Substitutions in a nanobody against an outer membrane protein of Catalinimonas alkaloidigena

The nanobody covers a mostly helical surface of its target, an outer membrane protein from Catalinimonas alkaloidigena, or possibly one domain of that protein. Two helical stretches, far apart in sequence, present hydrophobic side chains among glutamates, glutamines and serines, and a loop borders the site.

The target sequence is: MAQTQGSTKPMKFGYTNVSYILSVMPESKQIESELGTYSRQLENQLKAKAEDFQSRVENYERGQTTMTAEARANTERELQQMQTQIQQFQQEAENNLQKKQMSLLEPVTEKISKAIRSVAEENGYTYIFNSDAGLGTTQILLHAPDEDNVTNLVLKKLGVQPPANATGASK

The starting nanobody sequence is: QVQLQESGGGLVQAGGSLRLSCAVSGIVPNILELYWYRQAPGKQRELVAIISLLGHAKYADSAKGRFTISRDNTKNTVYLQMDNLKPEDTAVYYCNAKVLGLEYWGQGTQVTVSS

Structure prediction before any mutation:
């Protein structure tokens, strides 16, 4: 007899939305608070550099008429170097903020991943798909039956209560 | 740097719906909060809604229950879904972001709600 029909275990598919689960995790607001604090720290550093630069420009403008041409050229070069360093700091600060975000999110996404694996093993799922990639940046799953949505099972595994206005079905 | 561009405004009858979009371009940092404001003729600009990086929303009292803010990071776009529109919602709608103390505004999109 042909073996193509004789699979002993039917495939069972589930899906969920990791970015939604992340948004309702208790850690998500703490992560956003920590990012806000870090962003404010970087902003204060950038502001201090910009204020120092502005002060030095004002000092130069007040004193330039009594300076030699060589002293003026040297001072202007130093101010140009400061402006470049401020621009570099701003770009590095933006990069560091993104790196901080990823480092804060990694433990929580790992926790979600582990919960999804447990749900799959406990309920006999062959595959569980994420409907979006990344933090919801790319849609992957375009259609699936509502009964295959395992979001509520994953939230239960995580000990997380959905928002009060959530529907009775999983998201 | 960061550029914001609103779209989706227009003329709609009272009780109707519109979805506004705010496209974010330029340097693509993870903007921690995005804002929708509106300004009616002769009035001060007022906050409508806020959305955080991870999708947490806050609304002004005038918007609660009728407006929904969302973001699609795949398109670097924030949306304002406006339902059950009223003539008092007529305004220019602006999106806004702050990145490390620098504030960015779009040019605005006109929403006009007729009775």
């Amino acid at each position: 007899m042909a073996q193509t029909q004789g699979s002993t275990k039917p495939m069972k598919f589930g899906y969920t939305n990791v970015s939604y689960i992340l948004s309702v995790m208790p850690e998500s607001k703490q992560i956003e608070s920590e990012l806000g604090t870090y962003s404010r720290q970087l902003e204060n550093q950038l502001k201090a550099k910009a204020e120092d630069f502005q002060s030095r420009v004002e000092n130069y403008e007040r004193g330039q008429t009594t300076m030699t041409a060589e002293a003026r050229a040297n001072t202007e070069r130093e101010l140009q170097q400061m402006q470049t360093q401020i621009q570099q700091f701003q770009q590095e600060a933006e990069n560091n903020l993104q790196k901080k975000q990823m480092s804060l999110l990694e433990p929580v996404t790992e926790k979600i991943s582990k919960a999804i694996r447990s749900v799959a093993e406990e309920n006999g799922y062959t595959y569980i798909f994420n409907s979006d990639a990344g933090l919801g940046t790319t849609q992957i799953l375009l259609h699936a039956p509502d009964e295959d949505n395992v979001t509520n099972l994953v939230l239960k595994k995580l000990g997380v209560q959905p928002p009060a206005n959530a529907t009775g079905a999983s998201k | 740097q960061v550029q914001l561009q609103e779209s989706g405004g227009g003329l709609v009858q009272a009780g109707g719906s519109l979805r506004l979009s705010c496209a974010v371009s330029g340097i693509v940092p993870n903007i921690l909060e995005l804002y929708w404001y509106r300004q009616a003729p002769g009035k001060q600009r007022e906050l409508v809604a806020i959305i955080s990086l991870l999708g947490h929303a806050k609304y002004a009292d005038s918007a609660k229950g009728r407006f929904t803010i969302s973001r699609d990071n795949t398109k670097n776009t924030v949306y304002l879904q406006m339902d059950n529109l009223k003539p008092e919602d007529t305004a220019v709608y602006y999106c806004n972001a702050k990145v490390l103390g620098l504030e960015y505004w779009g040019q605005g999109t006109q929403v006009t709600v007729s009775s």

Residues are numbered sequentially along each chain, without an antibody numbering scheme. All structures and effects on binding are a prediction model's estimates, presumably reasonable but not measured. Each trial is made on, and compared with, the best design so far, called the parent. Substitutions always refer to the binder.

Trial 1 makes G101S in CDR3, where the glycine only grazes target E43. The substitution is predicted to be severely damaging. The variant has no reliable placement on the target. Since the glycine contributes so little contact, its value may lie in allowing a backbone shape or a close approach that a side chain hinders.

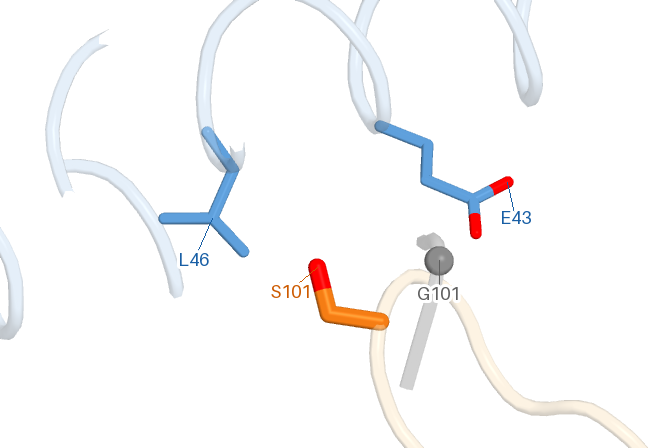
G101S is shown near target E43 and L46, with the old residue in gray, the new one in orange and target residues in blue. These views use one predicted model apiece and draw its polar contacts as dashes; the description keeps to bonds found in a majority of the models.

Trial 2 puts G101P at the same lightly contacting position beside target E43. Affinity is expected to fall sharply, and the binding arrangement becomes uncertain. Proline both adds bulk and restricts the backbone, so either explanation offered for serine could apply.

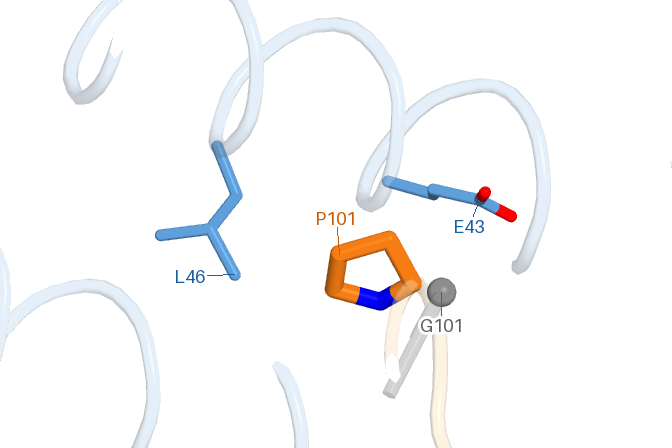
G101P is laid onto the parent's pose, with target E43 and L46.

Trial 3 introduces N30G in CDR1, removing an asparagine that lies against target Q101 and hydrogen-bonds to it. This is predicted to diminish binding, though less than the preceding substitutions. No dependable pose emerges. Glycine probably costs a polar contact while also loosening the loop.

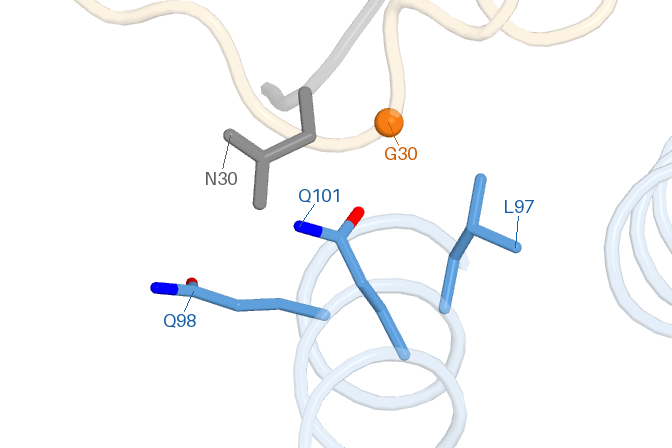
N30G is shown with target L97, Q98 and Q101.

Trial 4 combines L53V+G101T. The CDR2 leucine rests against target Q101, while the CDR3 glycine skims target E43. The pair is predicted to be very harmful, and the model cannot place the variant with confidence. Valine has a shorter reach than leucine, but the other glycine replacements suggest that threonine alone could account for the loss.

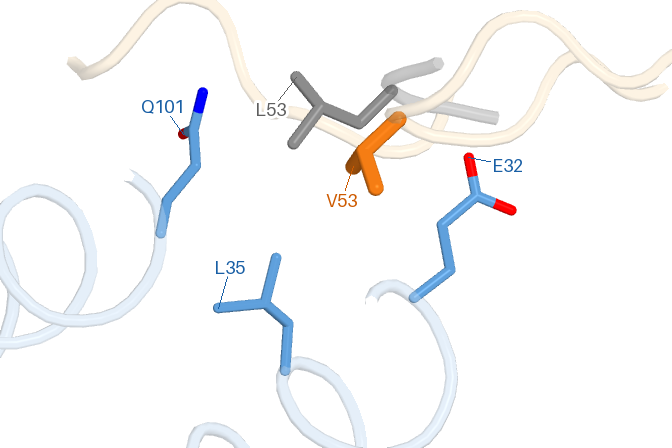
L53V is laid onto the parent's pose, with target E32, L35 and Q101.

Trial 5 tests S52K+L100H. Binder S52 in CDR2 hydrogen-bonds to target E32, and binder L100 in CDR3 sits against target S39, A93 and E94. Together the substitutions are expected to reduce affinity greatly. The resulting complex is poorly defined. Lysine complements glutamate in charge but may be too long for the serine's place, and histidine puts a polar ring where an aliphatic group fitted. Either could be responsible.

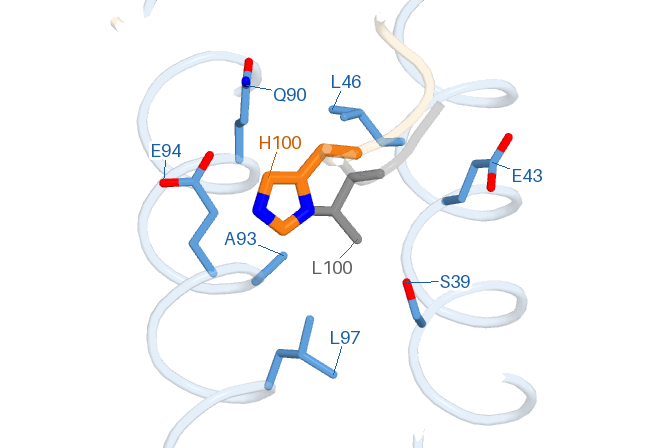
L100H is laid onto the parent's pose, with target S39, E43, L46, Q90, A93, E94 and L97.

Trial 6 makes H56Y in CDR2. The histidine hydrogen-bonds to the backbone of target S23 and to target S28 and E32, and it nestles against target S23, S28 and K29. The change is predicted to be highly damaging, leaving no trustworthy pose. Tyrosine keeps an aromatic ring, but it is larger and its distant hydroxyl probably cannot stand in for the histidine's ring nitrogens.

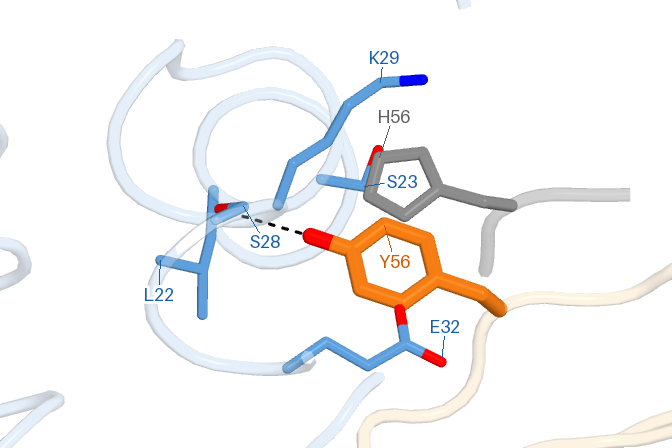
H56Y is shown with target L22, S23, S28, K29 and E32.

Trial 7 introduces L32F at a CDR1 leucine that makes hydrophobic contact with target L35. It is predicted to be harmful. The phenylalanine finds no consistent partner. Binder V28 now meets target Q98, and the backbones of binder P29 and N30 hydrogen-bond to target Q98 and Q101, respectively. However, binder L53 leaves target Q101, and the backbone of binder L54 loses its hydrogen bond to target E32. The ring seems to fit poorly in the leucine's place, and the CDR1 gains apparently do not repay the losses.

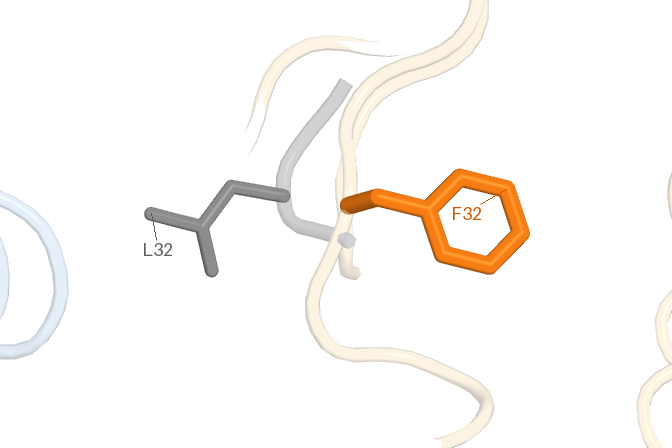
L32F is shown with the parent laid onto the new pose, and no target residue is close enough to be drawn.

Trial 8 makes S52D, replacing the serine that hydrogen-bonds to target E32. Binding is predicted to diminish steeply. The variant's position on the target is unresolved. A likely cause is that aspartate exchanges a small hydrogen-bond donor for a negative charge facing another carboxylate.

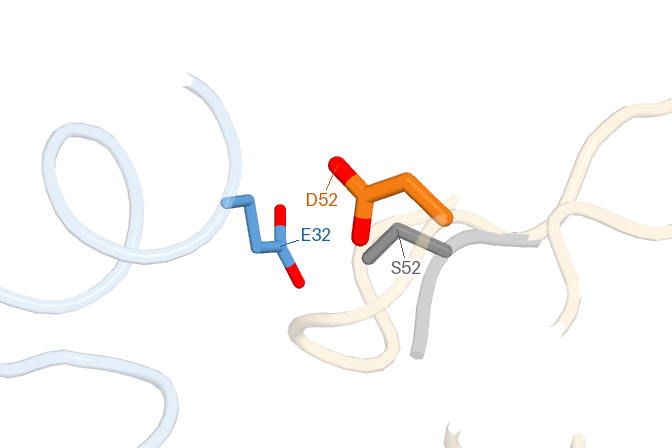
S52D is laid onto the parent's pose, with target E32.

Trial 9 tests H56N at the histidine linking target S23, S28, K29 and E32. The substitution is expected to reduce affinity substantially, and no convincing complex forms in the model. Asparagine can donate and accept hydrogen bonds, but it probably lacks the reach and flat ring needed to satisfy these partners together.

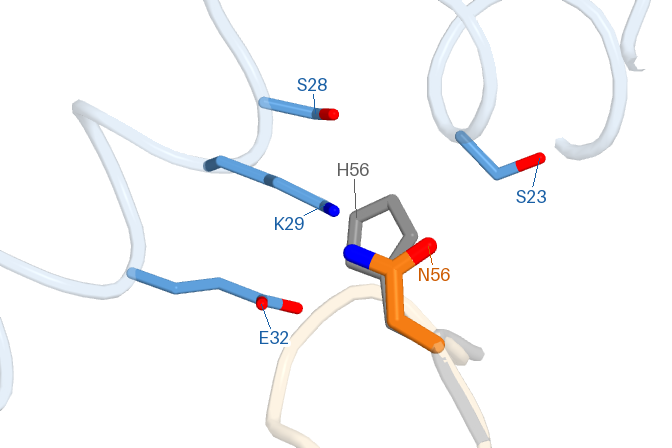
H56N is laid onto the parent's pose, with target S23, S28, K29 and E32.

Trial 10 combines V28T+K98E, in CDR1 and CDR3 respectively. Neither original residue makes a persistent contact with the target. The pair is predicted to be advantageous, and this variant becomes the parent. Binder T28 also stays clear of the target, while binder E98 lies near target E43, a pairing of like charges that would ordinarily be unfavorable. Elsewhere, framework residue T74 gains a hydrogen bond between its backbone and that of target G136. The substituted residues' contacts do not explain the gain. An indirect effect on loop shape is possible, but neither substitution can be credited alone.

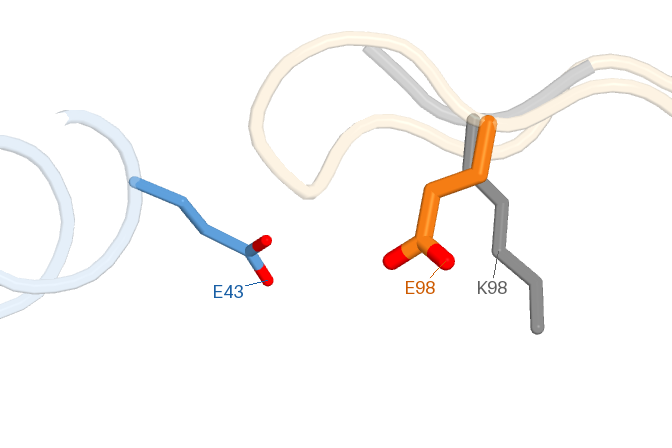
K98E is shown with target E43.

Trial 11 introduces S52N+L54Y in CDR2. The serine hydrogen-bonds to target E32. The leucine lies against target L22, S28, E32 and L105, and its backbone also bonds to that glutamate. This combination is predicted to be strongly damaging. No reliable binding geometry is found. Both replacements are larger and may crowd the region around target E32, although their effects cannot be separated.

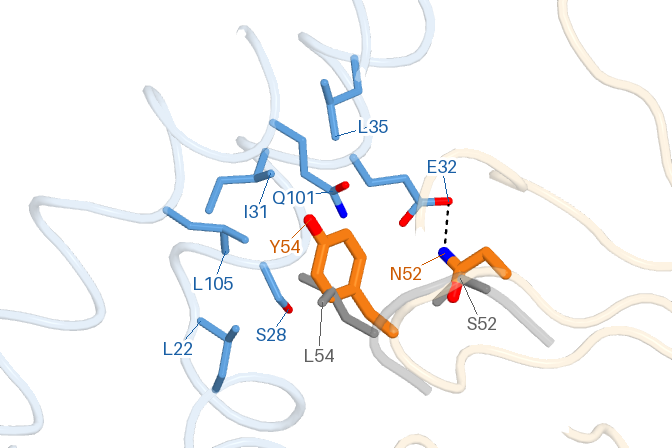
S52N+L54Y is shown with target L22, S28, I31, E32, L35, Q101 and L105.

Trial 12 makes G55A+Y59N, also in CDR2. The glycine brushes target E32, and the tyrosine has no lasting target contact. A large reduction in affinity is expected, with the pose left in doubt. The sparse contacts offer little explanation. Alanine might strain a turn that needs glycine, or losing the tyrosine might unsettle the nanobody itself.

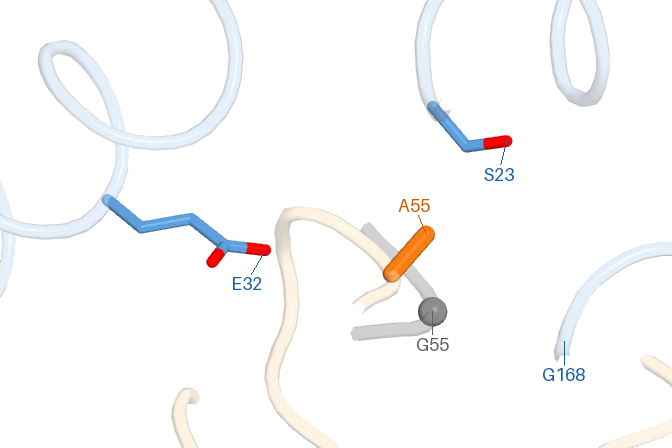
G55A is laid onto the parent's pose, with target S23, E32 and G168.

Trial 13 tests H56I. In the current parent, the histidine hydrogen-bonds to the backbone of target S23 and to target S28 and E32, while lying against target S28 and K29. The substitution is predicted to be very harmful. The nanobody shifts, and the isoleucine touches only target S23. Binder I27 and I31 come against target E94, and the backbone of binder N30 bonds to target Q101. Meanwhile, binder L32 parts from target L35, binder L53 parts from target Q101, and the backbone bond from binder L54 to target E32 disappears. The histidine's hydrogen bonds, which an isoleucine side chain cannot make, thus appear to help position the whole binder.

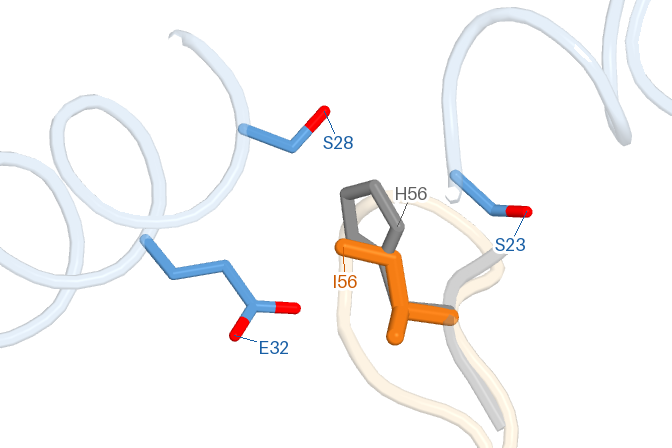
H56I is shown with the parent laid onto the new pose, alongside target S23, S28 and E32.

Trial 14 puts H56K in place of the same histidine, with its bonds to target S23, S28 and E32. It is predicted to diminish binding drastically, and the model settles on no credible arrangement. Lysine could pair with target E32, but it is flexible and would also approach the positive target K29. Taken together, the aromatic, amide, aliphatic and basic replacements suggest that this site needs histidine's particular combination of shape and hydrogen bonding.

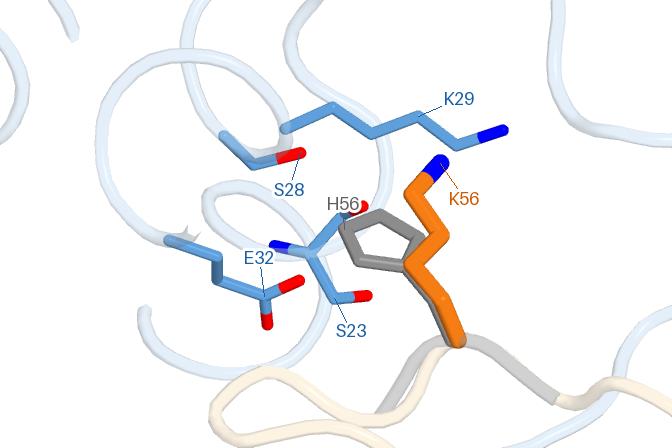
H56K is laid onto the parent's pose, with target S23, S28, K29 and E32.

Trial 15 combines Y59M+L100E. The tyrosine has no regular partner on the target, whereas the leucine in this parent contacts target L42, A93 and E94. The pair is expected to reduce affinity severely. Its placement is uncertain. Glutamate would bring a charge into a partly hydrophobic patch beside target E94, a plausible penalty, though removing the tyrosine may contribute too.

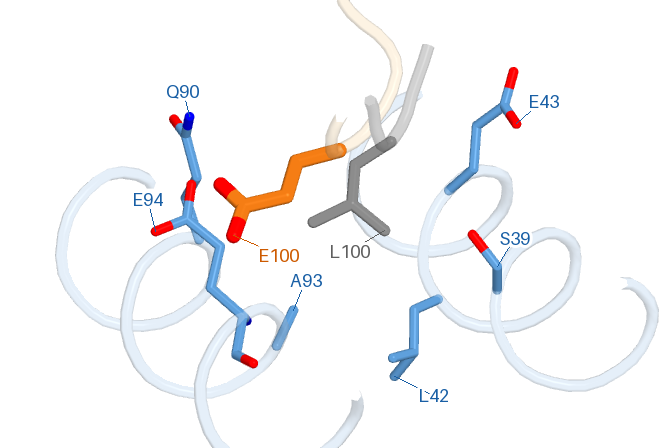
L100E is laid onto the parent's pose, with target S39, L42, E43, Q90, A93 and E94.

Trial 16 introduces L100Y+L102Q in CDR3. The first leucine rests on target L42, A93 and E94, and the second makes only glancing contact with target Q90. The changes are predicted to be heavily damaging, and they yield no well-defined complex. Tyrosine may be too bulky for the patch, or glutamine may alter the loop. Every replacement of binder L100 so far comes with a second substitution, so the preference for leucine remains an inference.

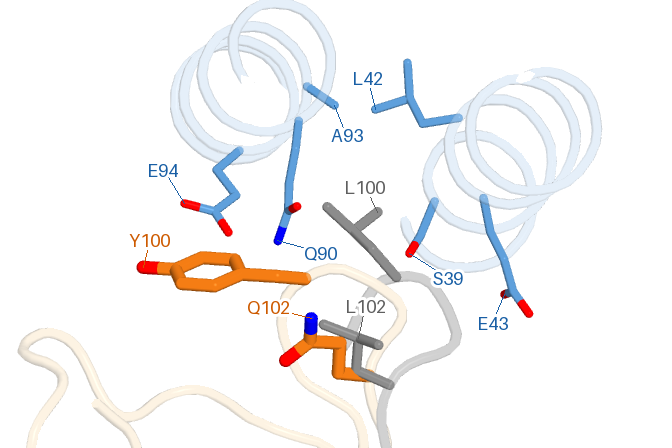
L100Y+L102Q is laid onto the parent's pose, with target S39, L42, E43, Q90, A93 and E94.

Trial 17 makes L53W at the CDR2 leucine whose contact is with target Q101. The substitution is predicted to boost binding, and the variant becomes the parent. Tryptophan keeps that contact and extends to target I31, L35 and L105, while binder H56 settles against target E32. In exchange, binder L54 gives up its contact with target L105 and its backbone bond to target E32, and binder T74 loses contact with target Q139. The broad indole probably covers a hydrophobic patch between the helices that leucine leaves underused, outweighing those losses.

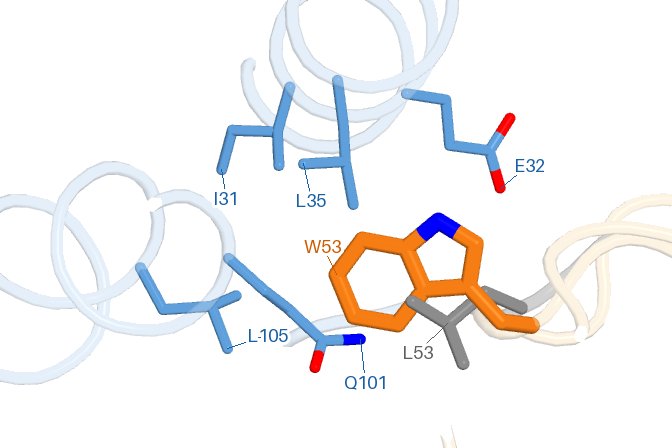
L53W is shown with target I31, E32, L35, Q101 and L105.

Trial 18 tests W53H, replacing the tryptophan that spans target I31, L35, Q101 and L105. This is predicted to be markedly harmful. Histidine makes only faint contact with target E32, L35 and Q101, and binder L54 loses its contact with target L22. An aromatic ring alone appears insufficient, as the smaller, more polar imidazole cannot cover the same hydrophobic surface.

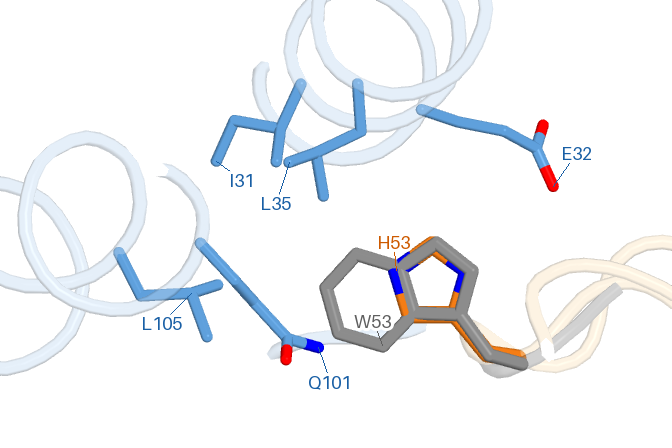
W53H is shown with target I31, E32, L35, Q101 and L105.

The best design overall comes from trial 17 and carries V28T+L53W+K98E. It has a confidently modelled interface and is predicted to bind far better than the starting nanobody.

Its sequence is: QVQLQESGGGLVQAGGSLRLSCAVSGITPNILELYWYRQAPGKQRELVAIISWLGHAKYADSAKGRFTISRDNTKNTVYLQMDNLKPEDTAVYYCNAEVLGLEYWGQGTQVTVSS

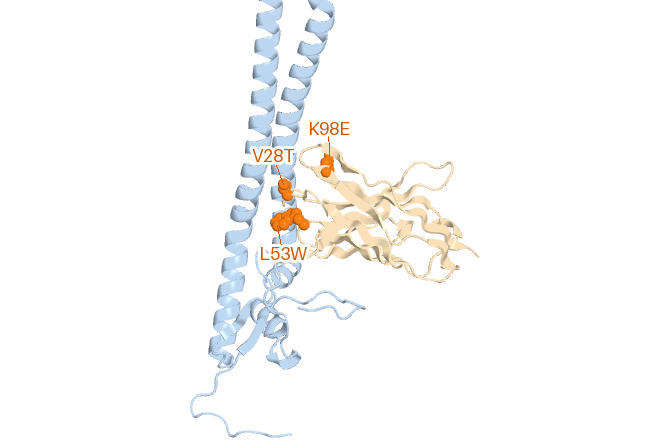
The whole final complex is shown with the target in pale blue, the binder in pale orange and the side chains that differ from the start as orange spheres.

The predictions favor a binder whose CDR2 carries much of the interface. Position 53 suits a large hydrophobic ring, with tryptophan covering target I31, L35, Q101 and L105. Position 56 suits histidine, which bonds to the backbone of target S23 and to target S28 and E32. A small neutral donor, serine, is favored at position 52 facing target E32. Leucine at position 54 lies against target L22, S28 and E32, although it is changed only as part of a pair.

Around this core, the predictions favor leucine at binder position 32 against target L35, glycine at position 101 and, less certainly, leucine at position 100 against target A93 and E94. Asparagine is preferred to glycine at binder position 30, and in the final model it rests on target L97. Binder T28 and E98 are supported only together, and the proximity of the latter to target E43 is no evidence that like charges help.

The predictions argue against an acid at binder position 52, phenylalanine at 32, a small polar ring at 53 and replacement of H56 or G101. They also suggest caution with binder G55 and Y59, which make little or no target contact but are altered only in poorly performing pairs. Added bulk is favored where it reaches uncovered hydrophobic surface, while the polar site around target E32 appears to demand a close match in size and hydrogen bonding.